# Recognition of a Nonomuraea VOC family protein by a helical minibinder

The target is a VOC family protein from Nonomuraea, or possibly one domain of it.

Target sequence: MLKPMALEWEQIIVDSADPVALGRWWAEALGWVVVDESEEIIEIRPEPDRMPGLLFVPVAEGKTSKNRLHPDFRPDDQEAEVARLLSLGARRVDTVQDEQHWVTLLDPEGNEFCVLGERKS

Starting design: NRARRRRRIRRVRRLIIILLHLIQRRYEEAGGGNFTAAERATFRRLFRVVRELLRKLAELLAQQ

Here is the predicted structure of the unmutated complex.
């Protein structure tokens, strides 16, 4: 058996105008836990020691272009999760009439993410 | 317990290192010079967090 010398995905840093507020939003959106918080930063994870995490930090600049990376999430029930996320303050990016298997949303600071399709049996 | 304290120490150390590297990179990106007021305020916010984390680390280490 080979012993891989590979990268582990420790965390993604999210630049934010209001890191604590945005991080709490994402914790609620994902059902993740807050593992560290100060007045100006917050880190969330699926479970206290589980990778990857999201670390929200302050930034001076506003968002001027689309994200070059955005996360994709696979739900148990796409329609229900989209409705829930919209009620939490996410925004829908487009109203394409095509039968796409995913929905693109914006978080409260305009970062793109997708809710993928999931079939229920 | 002792394992939980060790995990917290590692997490705080990691955050300090990450934030110091972030501060360094942003300083370099700005050319090391004429910062805007918003940039200066953001640096102050980041340095405050590092100071708080250092204080927390010292407390955790003192408790073994």
């Amino acid at each position: 058996m080979l012993k891989p010398m590979a990268l582990e995905w420790e965390q993604i840093i999210v630049d934010s105008a209001d890191p604590v507020a945005l991080g709490r939003w994402w914790a609620e959106a994902l059902g993740w836990v807050v593992v560290d918080e100060s007045e100006e930063i917050i880190e969330i994870r699926p479970e206290p020691d589980r990778m990857p995490g999201l670390l929200f930090v302050p930034v001076a600049e506003g968002k001027t272009s689309k994200n070059r990376l955005h996360p994709d999430f696979r739900p148990d029930d796409q329609e229900a999760e989209v409705a829930r996320l919209l009620s939490l303050g996410a925004r829908r990016v487009d109203t394409v009439q095509d039968e796409q298997h995913w929905v693109t949303l914006l978080d409260p600071e305009g970062n793109e993410f997708c809710v993928l399709g999931e079939r229920k049996s | 317990n002792r394992a939980r304290r060790r995990r917290r120490i590692r997490r705080v150390r990691r955050l300090i290192i990450i934030l110091l590297h972030l501060i360094q990179r942003r300083y370099e990106e700005a050319g090391g010079g004429n910062f805007t007021a918003a940039e200066r305020a953001t640096f102050r916010r980041l340095f405050r967090v590092v100071r708080e984390l250092l204080r927390k680390l010292a407390e955790l280490l003192a408790q073994q």

The 64-residue binder lays two helices against an acidic surface of strands and loops. On helix 1, Arg7 and Arg11 form salt bridges with target Asp49, Arg14 with Glu10 and Glu43, and Arg26 with Asp15, while Leu15 and Leu22 rest on target Leu55 and Val57. On helix 2, Thr42, Arg45 and Leu46 gather around target Pro58. Arg45 and Arg48 pair with target Glu40, and Lys56 with Asp36.

All structures and changes in binding described here are computed, not measured. Each round mutates the best design so far and is compared with it.

## Round 1: V49A

With V49A on helix 2, computed binding goes up. Valine touches target Glu40 and Ile41, whereas alanine touches only Ile41. Nearby, binder Arg48 settles against Glu40, Arg45 gains a hydrogen bond to the backbone of target Ala17, and Glu52 gains one to Ser38. The smaller side chain probably lets the helix sit more snugly. Ala49 is carried forward.

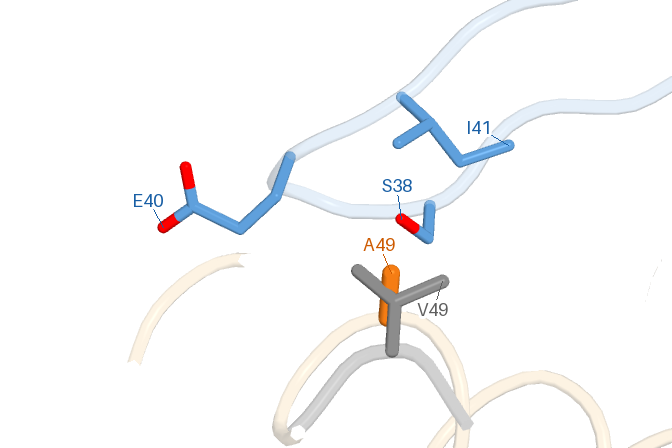
V49A beside target Ser38, Glu40 and Ile41, with the old side chain gray, the new one orange and target residues blue. Only one of the repeated predictions is pictured each time, with dashes for its possible hydrogen bonds; the text follows the consensus of the predictions, so the two can differ.

## Round 2: L19F and R45Y

L19F with R45Y comes out far behind in the prediction. Phe19 adds target Val57 to its contact with Ile41. Tyr45 lies against target Pro58 and Ala60 but gives up the Glu40 salt bridge and the Ala17 hydrogen bond. Binder Arg26 and Thr42 also lose their hold on Pro58, suggesting that the interface shifts. Both mutations are dropped.

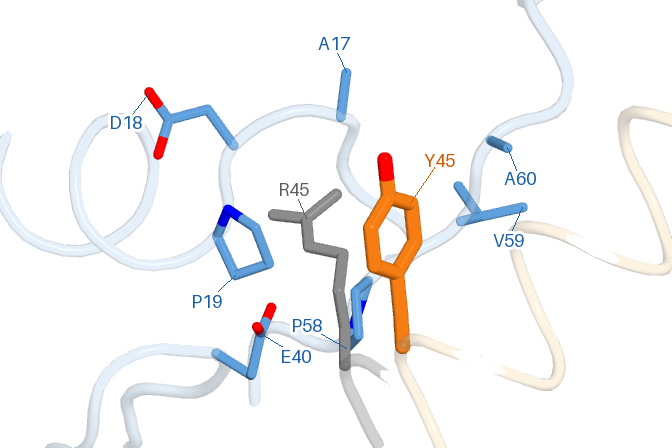
R45Y near target Ala17, Glu40, Pro58 and Ala60.

## Round 3: R11Q

R11Q on helix 1 leaves computed binding about level. Salt bridges to target Asp36 and Asp49 give way to a hydrogen bond with Asp49. A neutral polar partner appears sufficient, perhaps because binder Arg7 still pairs with that aspartate. Arg11 stays.

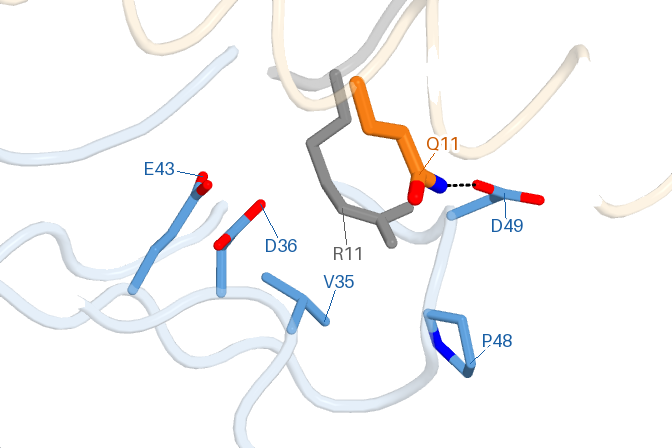
R11Q near target Asp36 and Asp49.

## Round 4: R7V, R11H, R26K and R45D

Together, R7V, R11H, R26K and R45D are expected to reduce affinity sharply. The binder can no longer be placed reliably, so its new contacts are unknown. The replaced arginines all formed salt bridges, and only lysine preserves a full positive charge. Weaker attraction to the acidic target is a plausible cause, and the set is discarded.

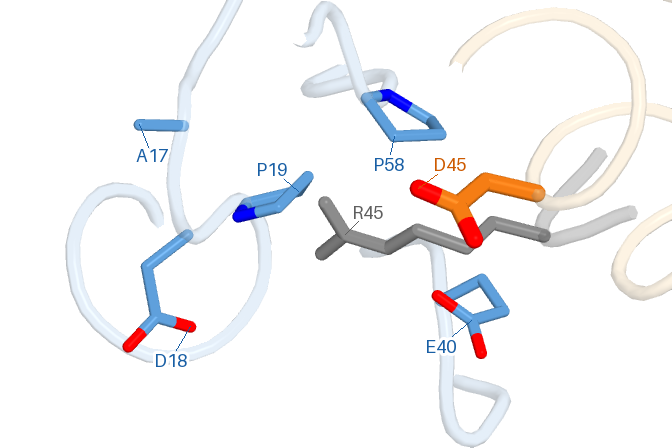
R45D near target Ala17, Glu40 and Pro58.

## Round 5: L15I, L22E, R26Q and E52D

Computed binding goes down with L15I, L22E, R26Q and E52D. Ile15 loses leucine's contact with target Leu55, and the shorter Asp52 loses the hydrogen bonds to target Ser38 and Glu39. Gln26 still reaches the Pro58 backbone but has no salt bridge to target Asp15, just as Glu22 brings a negative charge near that aspartate. Any of these could contribute, and none is kept.

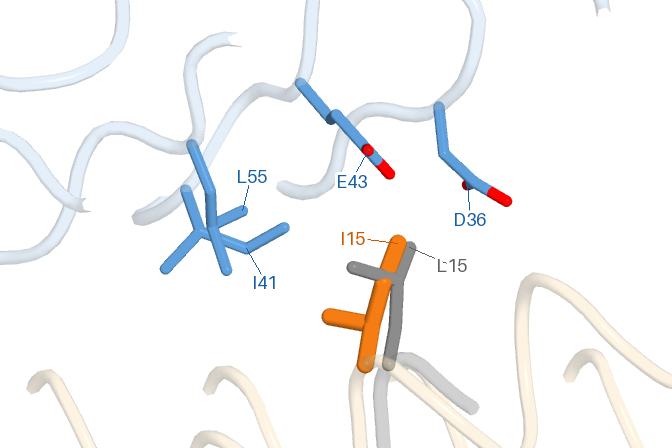
L15I among target Asp36, Ile41, Glu43 and Leu55.

## Round 6: I18Y

I18Y on helix 1 comes out behind in the prediction. Isoleucine only grazes target Gln11, Ile13 and Leu55, while tyrosine presses against Ile13 and Leu55. More contact brings no benefit here, possibly because the ring is too bulky for the space above these strands. Ile18 remains.

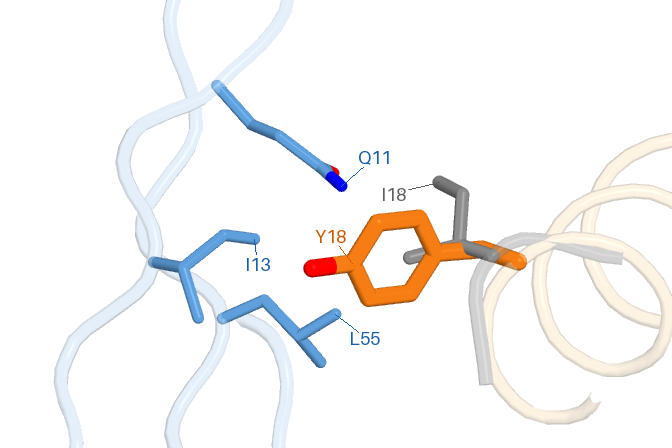
I18Y facing target Gln11, Ile13 and Leu55.

## Round 7: E39L and R45W

The pair E39L and R45W is expected to reduce affinity. Leu39 removes a negative charge near target Glu61 but makes little contact. Trp45, like tyrosine earlier, trades the Glu40 salt bridge and Ala17 hydrogen bond for contact with target Pro58 and Ala60, and binder Thr42 again slips off Pro58. An aromatic ring seems a poor substitute for this arginine. Neither mutation is retained.

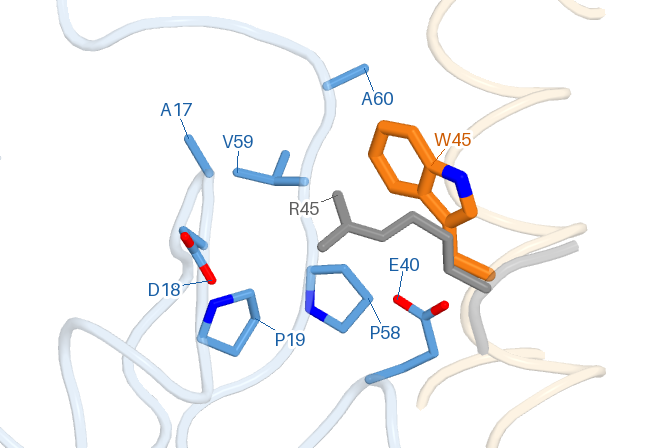
R45W near target Glu40, Pro58 and Ala60.

## Round 8: R11F and L22I

With R11F and L22I, computed binding goes down. Phe11 merely brushes target Pro48 and Asp49, offering neither arginine's salt bridges nor glutamine's hydrogen bond. Ile22 keeps target Val57 and adds Ile13, while binder Thr42 loses Pro58. Lost polarity at position 11 may be responsible, although its effect is not isolated. Both are set aside.

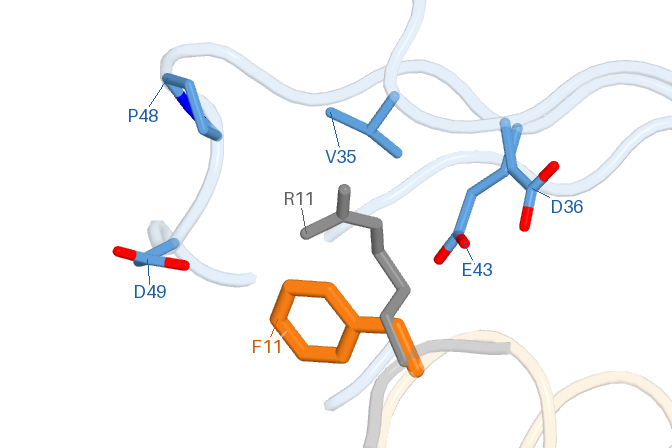
R11F near target Asp36, Pro48 and Asp49.

## Round 9: I18S

I18S makes no appreciable difference to predicted affinity. Serine replaces isoleucine's glancing contacts with a hydrogen bond to target Gln11. Alongside the tyrosine result, this suggests that the position tolerates a small polar group better than a large ring. The best design so far is unchanged.

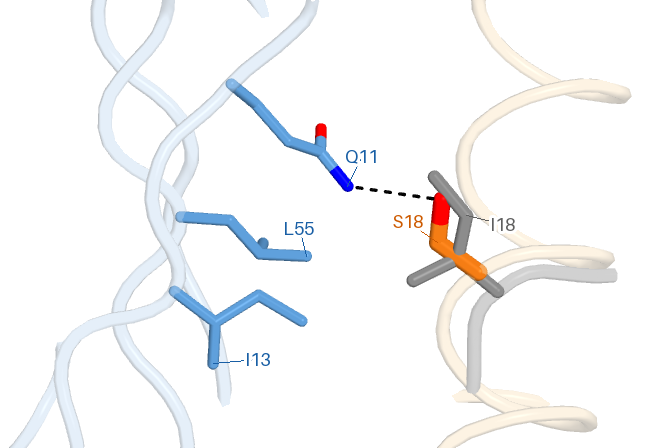
I18S facing target Gln11, Ile13 and Leu55.

## Round 10: R14G and L46I

R14G with L46I falls behind in the prediction. In the best design so far, binder Arg14 lies near the like charge of target Arg45; glycine has no lasting contact. Ile46 touches target Pro58 just as leucine does. The contacts do not explain the decline, though glycine may destabilize helix 1. The pair is dropped.

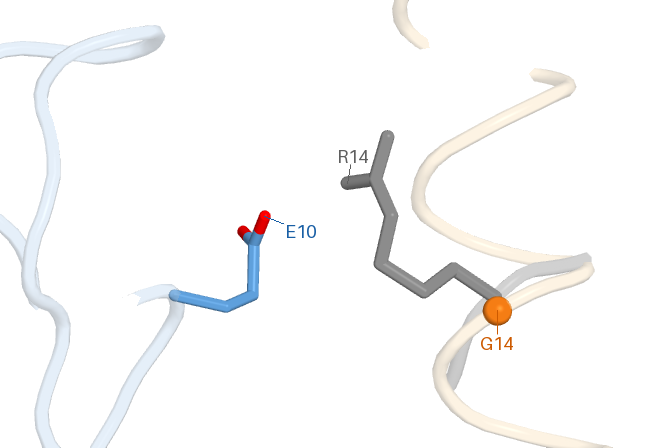
R14G near target Glu10.

## Round 11: I18T and E52R

I18T and E52R together are expected to enhance affinity. Thr18 makes the same light contacts as isoleucine. Arg52 still rests on target Ser38 and removes the like-charge pairing with target Glu39. That relief may outweigh the hydrogen bonds lost from binder positions 42, 45 and 52, though threonine could also contribute. Both mutations are carried forward.

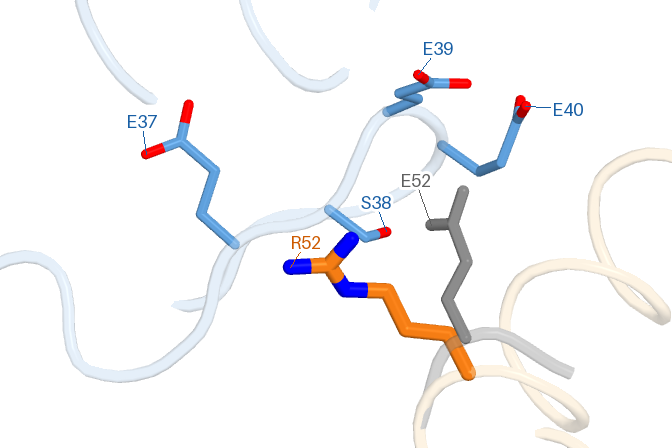
E52R beside target Glu37, Ser38, Glu39 and Glu40.

## Round 12: R26I, T42M, R45N and R52Y

Computed binding drops steeply with R26I, T42M, R45N and R52Y. No dependable bound arrangement emerges. The original side chains supplied salt bridges to target Asp15 and Glu40 and contacts with Ser38, Pro58 and Val59. Removing positive charge while altering so much around Pro58 probably undermines the docking. None is kept.

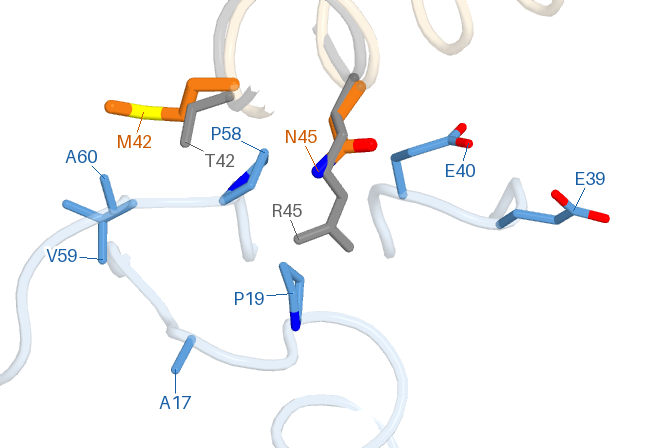
R45N and T42M near target Glu40, Pro58 and Val59.

## Round 13: T18V and L22F

T18V with L22F comes out behind in the prediction. Val18 is as loosely engaged as threonine, while Phe22 covers target Ile13 as well as Val57. Binder Arg26 gains a salt bridge to target Glu61 but loses its hydrogen bond to the Pro58 backbone, perhaps nudged by the ring. Thr18 and Leu22 stay.

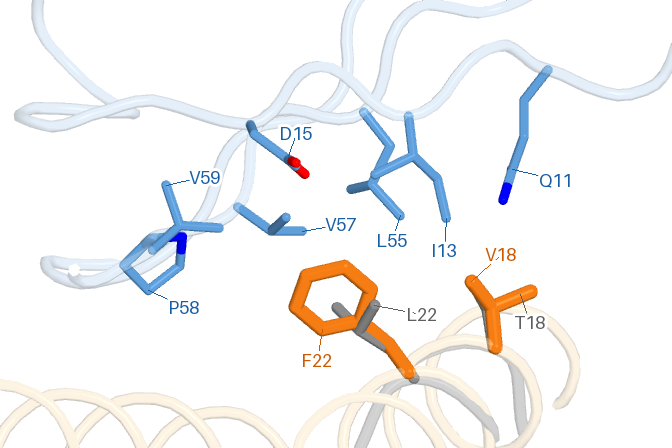
L22F and T18V over target Ile13, Leu55 and Val57.

## Round 14: R4E

After R4E, computed binding is essentially unchanged. Neither side chain at this early position in helix 1 makes a persistent contact, so positive charge seems to matter little away from a partner. Arg4 is retained.

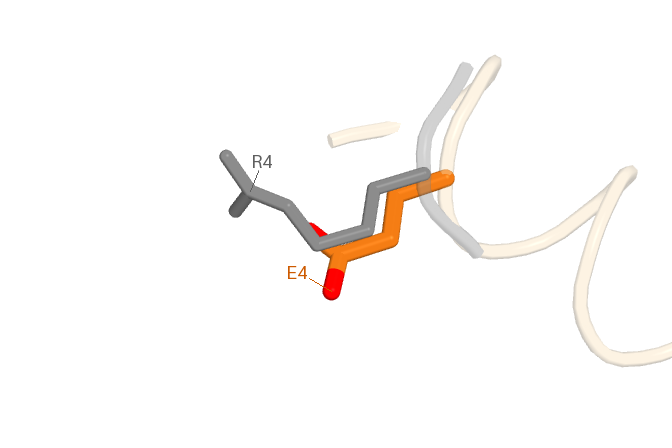
R4E, with no target residue close enough to be drawn.

## Round 15: R52E and K56R

R52E combined with K56R is expected to reduce affinity. Arg56 keeps the salt bridge to target Asp36 and adds a hydrogen bond to the Glu37 backbone. Binder residues 42, 45 and 52 regain backbone hydrogen bonds, but Glu52 again faces the like charge of target Glu39. With round 11, this suggests that charge at position 52 matters more than those bonds. Both mutations are discarded.

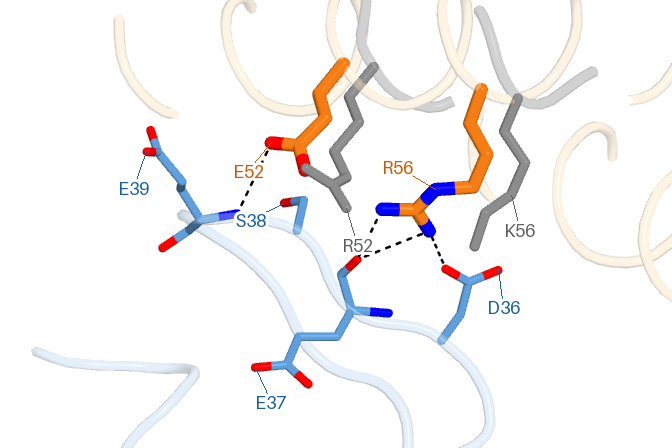
R52E and K56R beside target Asp36, Glu37, Ser38 and Glu39.

## Round 16: A49F

A49F comes out far behind in the prediction. The ring reaches target Ser38 as well as Ile41, but binder Arg48 loses its close fit against Glu40, and Thr42 leaves target Val59. Since alanine also outperforms valine, bulk here probably wedges helix 2 away from the target. Ala49 stays.

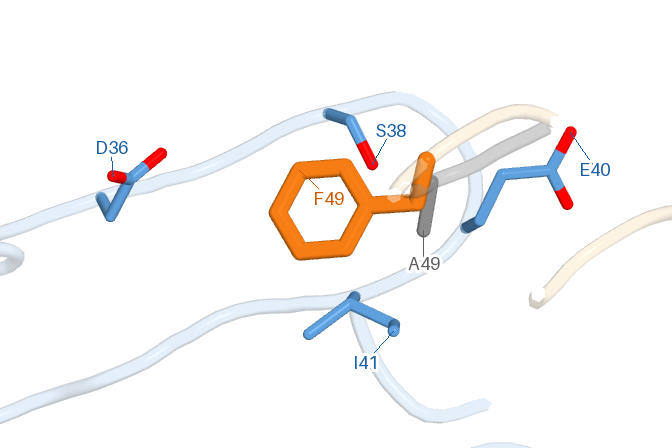
A49F beside target Ser38, Glu40 and Ile41.

## Round 17: R8Q, T36S, E39Q and A41E

With R8Q, T36S, E39Q and A41E, computed binding goes up. Binder positions 8, 36 and 41 make no sustained contact before or after. On helix 2, Gln39 replaces a like-charge pairing with a hydrogen bond to target Glu61 and also rests against Ala60. This is the likeliest source of the gain, although it is not tested alone. All four are carried forward.

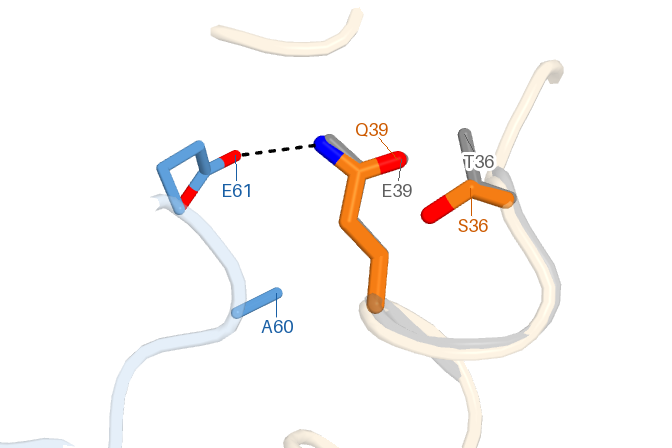
E39Q and T36S, with target Ala60 and Glu61.

## Round 18: T18V, R26Y, R45T and L46A

The combination of T18V, R26Y, R45T and L46A is expected to reduce affinity greatly. The modelled placement becomes too uncertain to assign contacts. Binder Arg26, Arg45 and Leu46 all engaged target Pro58, and the arginines also paired with Asp15 and Glu40, so their joint loss probably matters more than the mild change at position 18. The set is dropped.

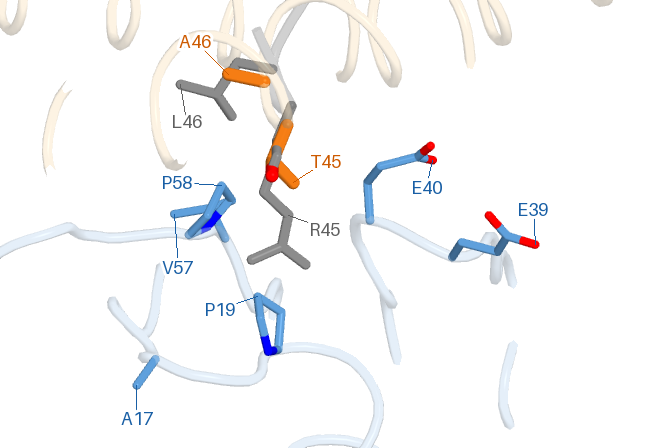
R45T and L46A near target Glu40, Val57 and Pro58.

## The final design

The best design overall comes from round 17 and carries R8Q, I18T, T36S, E39Q, A41E, V49A and E52R. It comes out far ahead of the start in the prediction, with a confidently modelled interface in which binder Arg52 also forms a salt bridge to target Asp36.

Final sequence: NRARRRRQIRRVRRLIITLLHLIQRRYEEAGGGNFSAAQRETFRRLFRAVRRLLRKLAELLAQQ

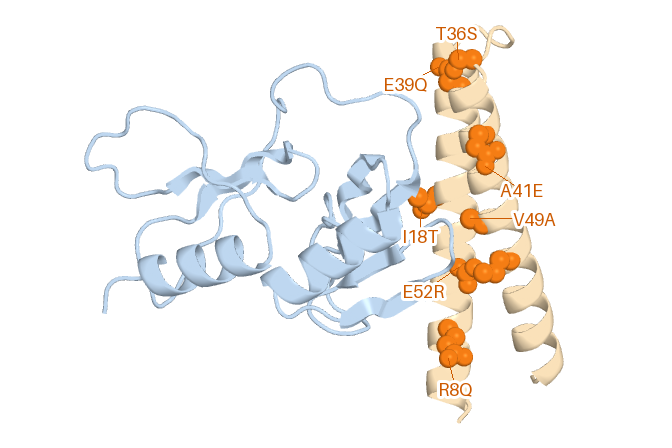
The final complex, with the target pale blue, the binder pale orange and side chains that differ from the start as orange spheres.

## What this target wants from a binder

The predictions favor positive side chains placed beside the target's carboxylates. Binder Arg26 and Arg45 appear central, pairing with Asp15 and Glu40 while engaging Pro58. Every variant replacing either falls behind, although always with other mutations present. Binder Arg7, Arg11, Arg14, Arg48, Arg52 and Lys56 extend the charged network, and position 11 also accepts glutamine.

Among these charges, the models favor moderate nonpolar contacts: binder Leu15, Leu19, Leu22 and Leu46 against target Leu55, Ile41, Val57 and Pro58, respectively, with Thr42 beside Pro58 and Val59. Position 49 does best with alanine, position 18 suits a small or medium side chain, and position 39 appears to suit a neutral hydrogen-bonding amide.

The predictions argue against aromatic bulk at binder positions 18 and 49 and, less directly, at 19, 22 and 45. They also disfavor acidic residues at 22, 39 and 52, which face target Asp15, Glu61 and Glu39. Added contact is unlikely to help if it crowds the helices or costs a well-placed salt bridge.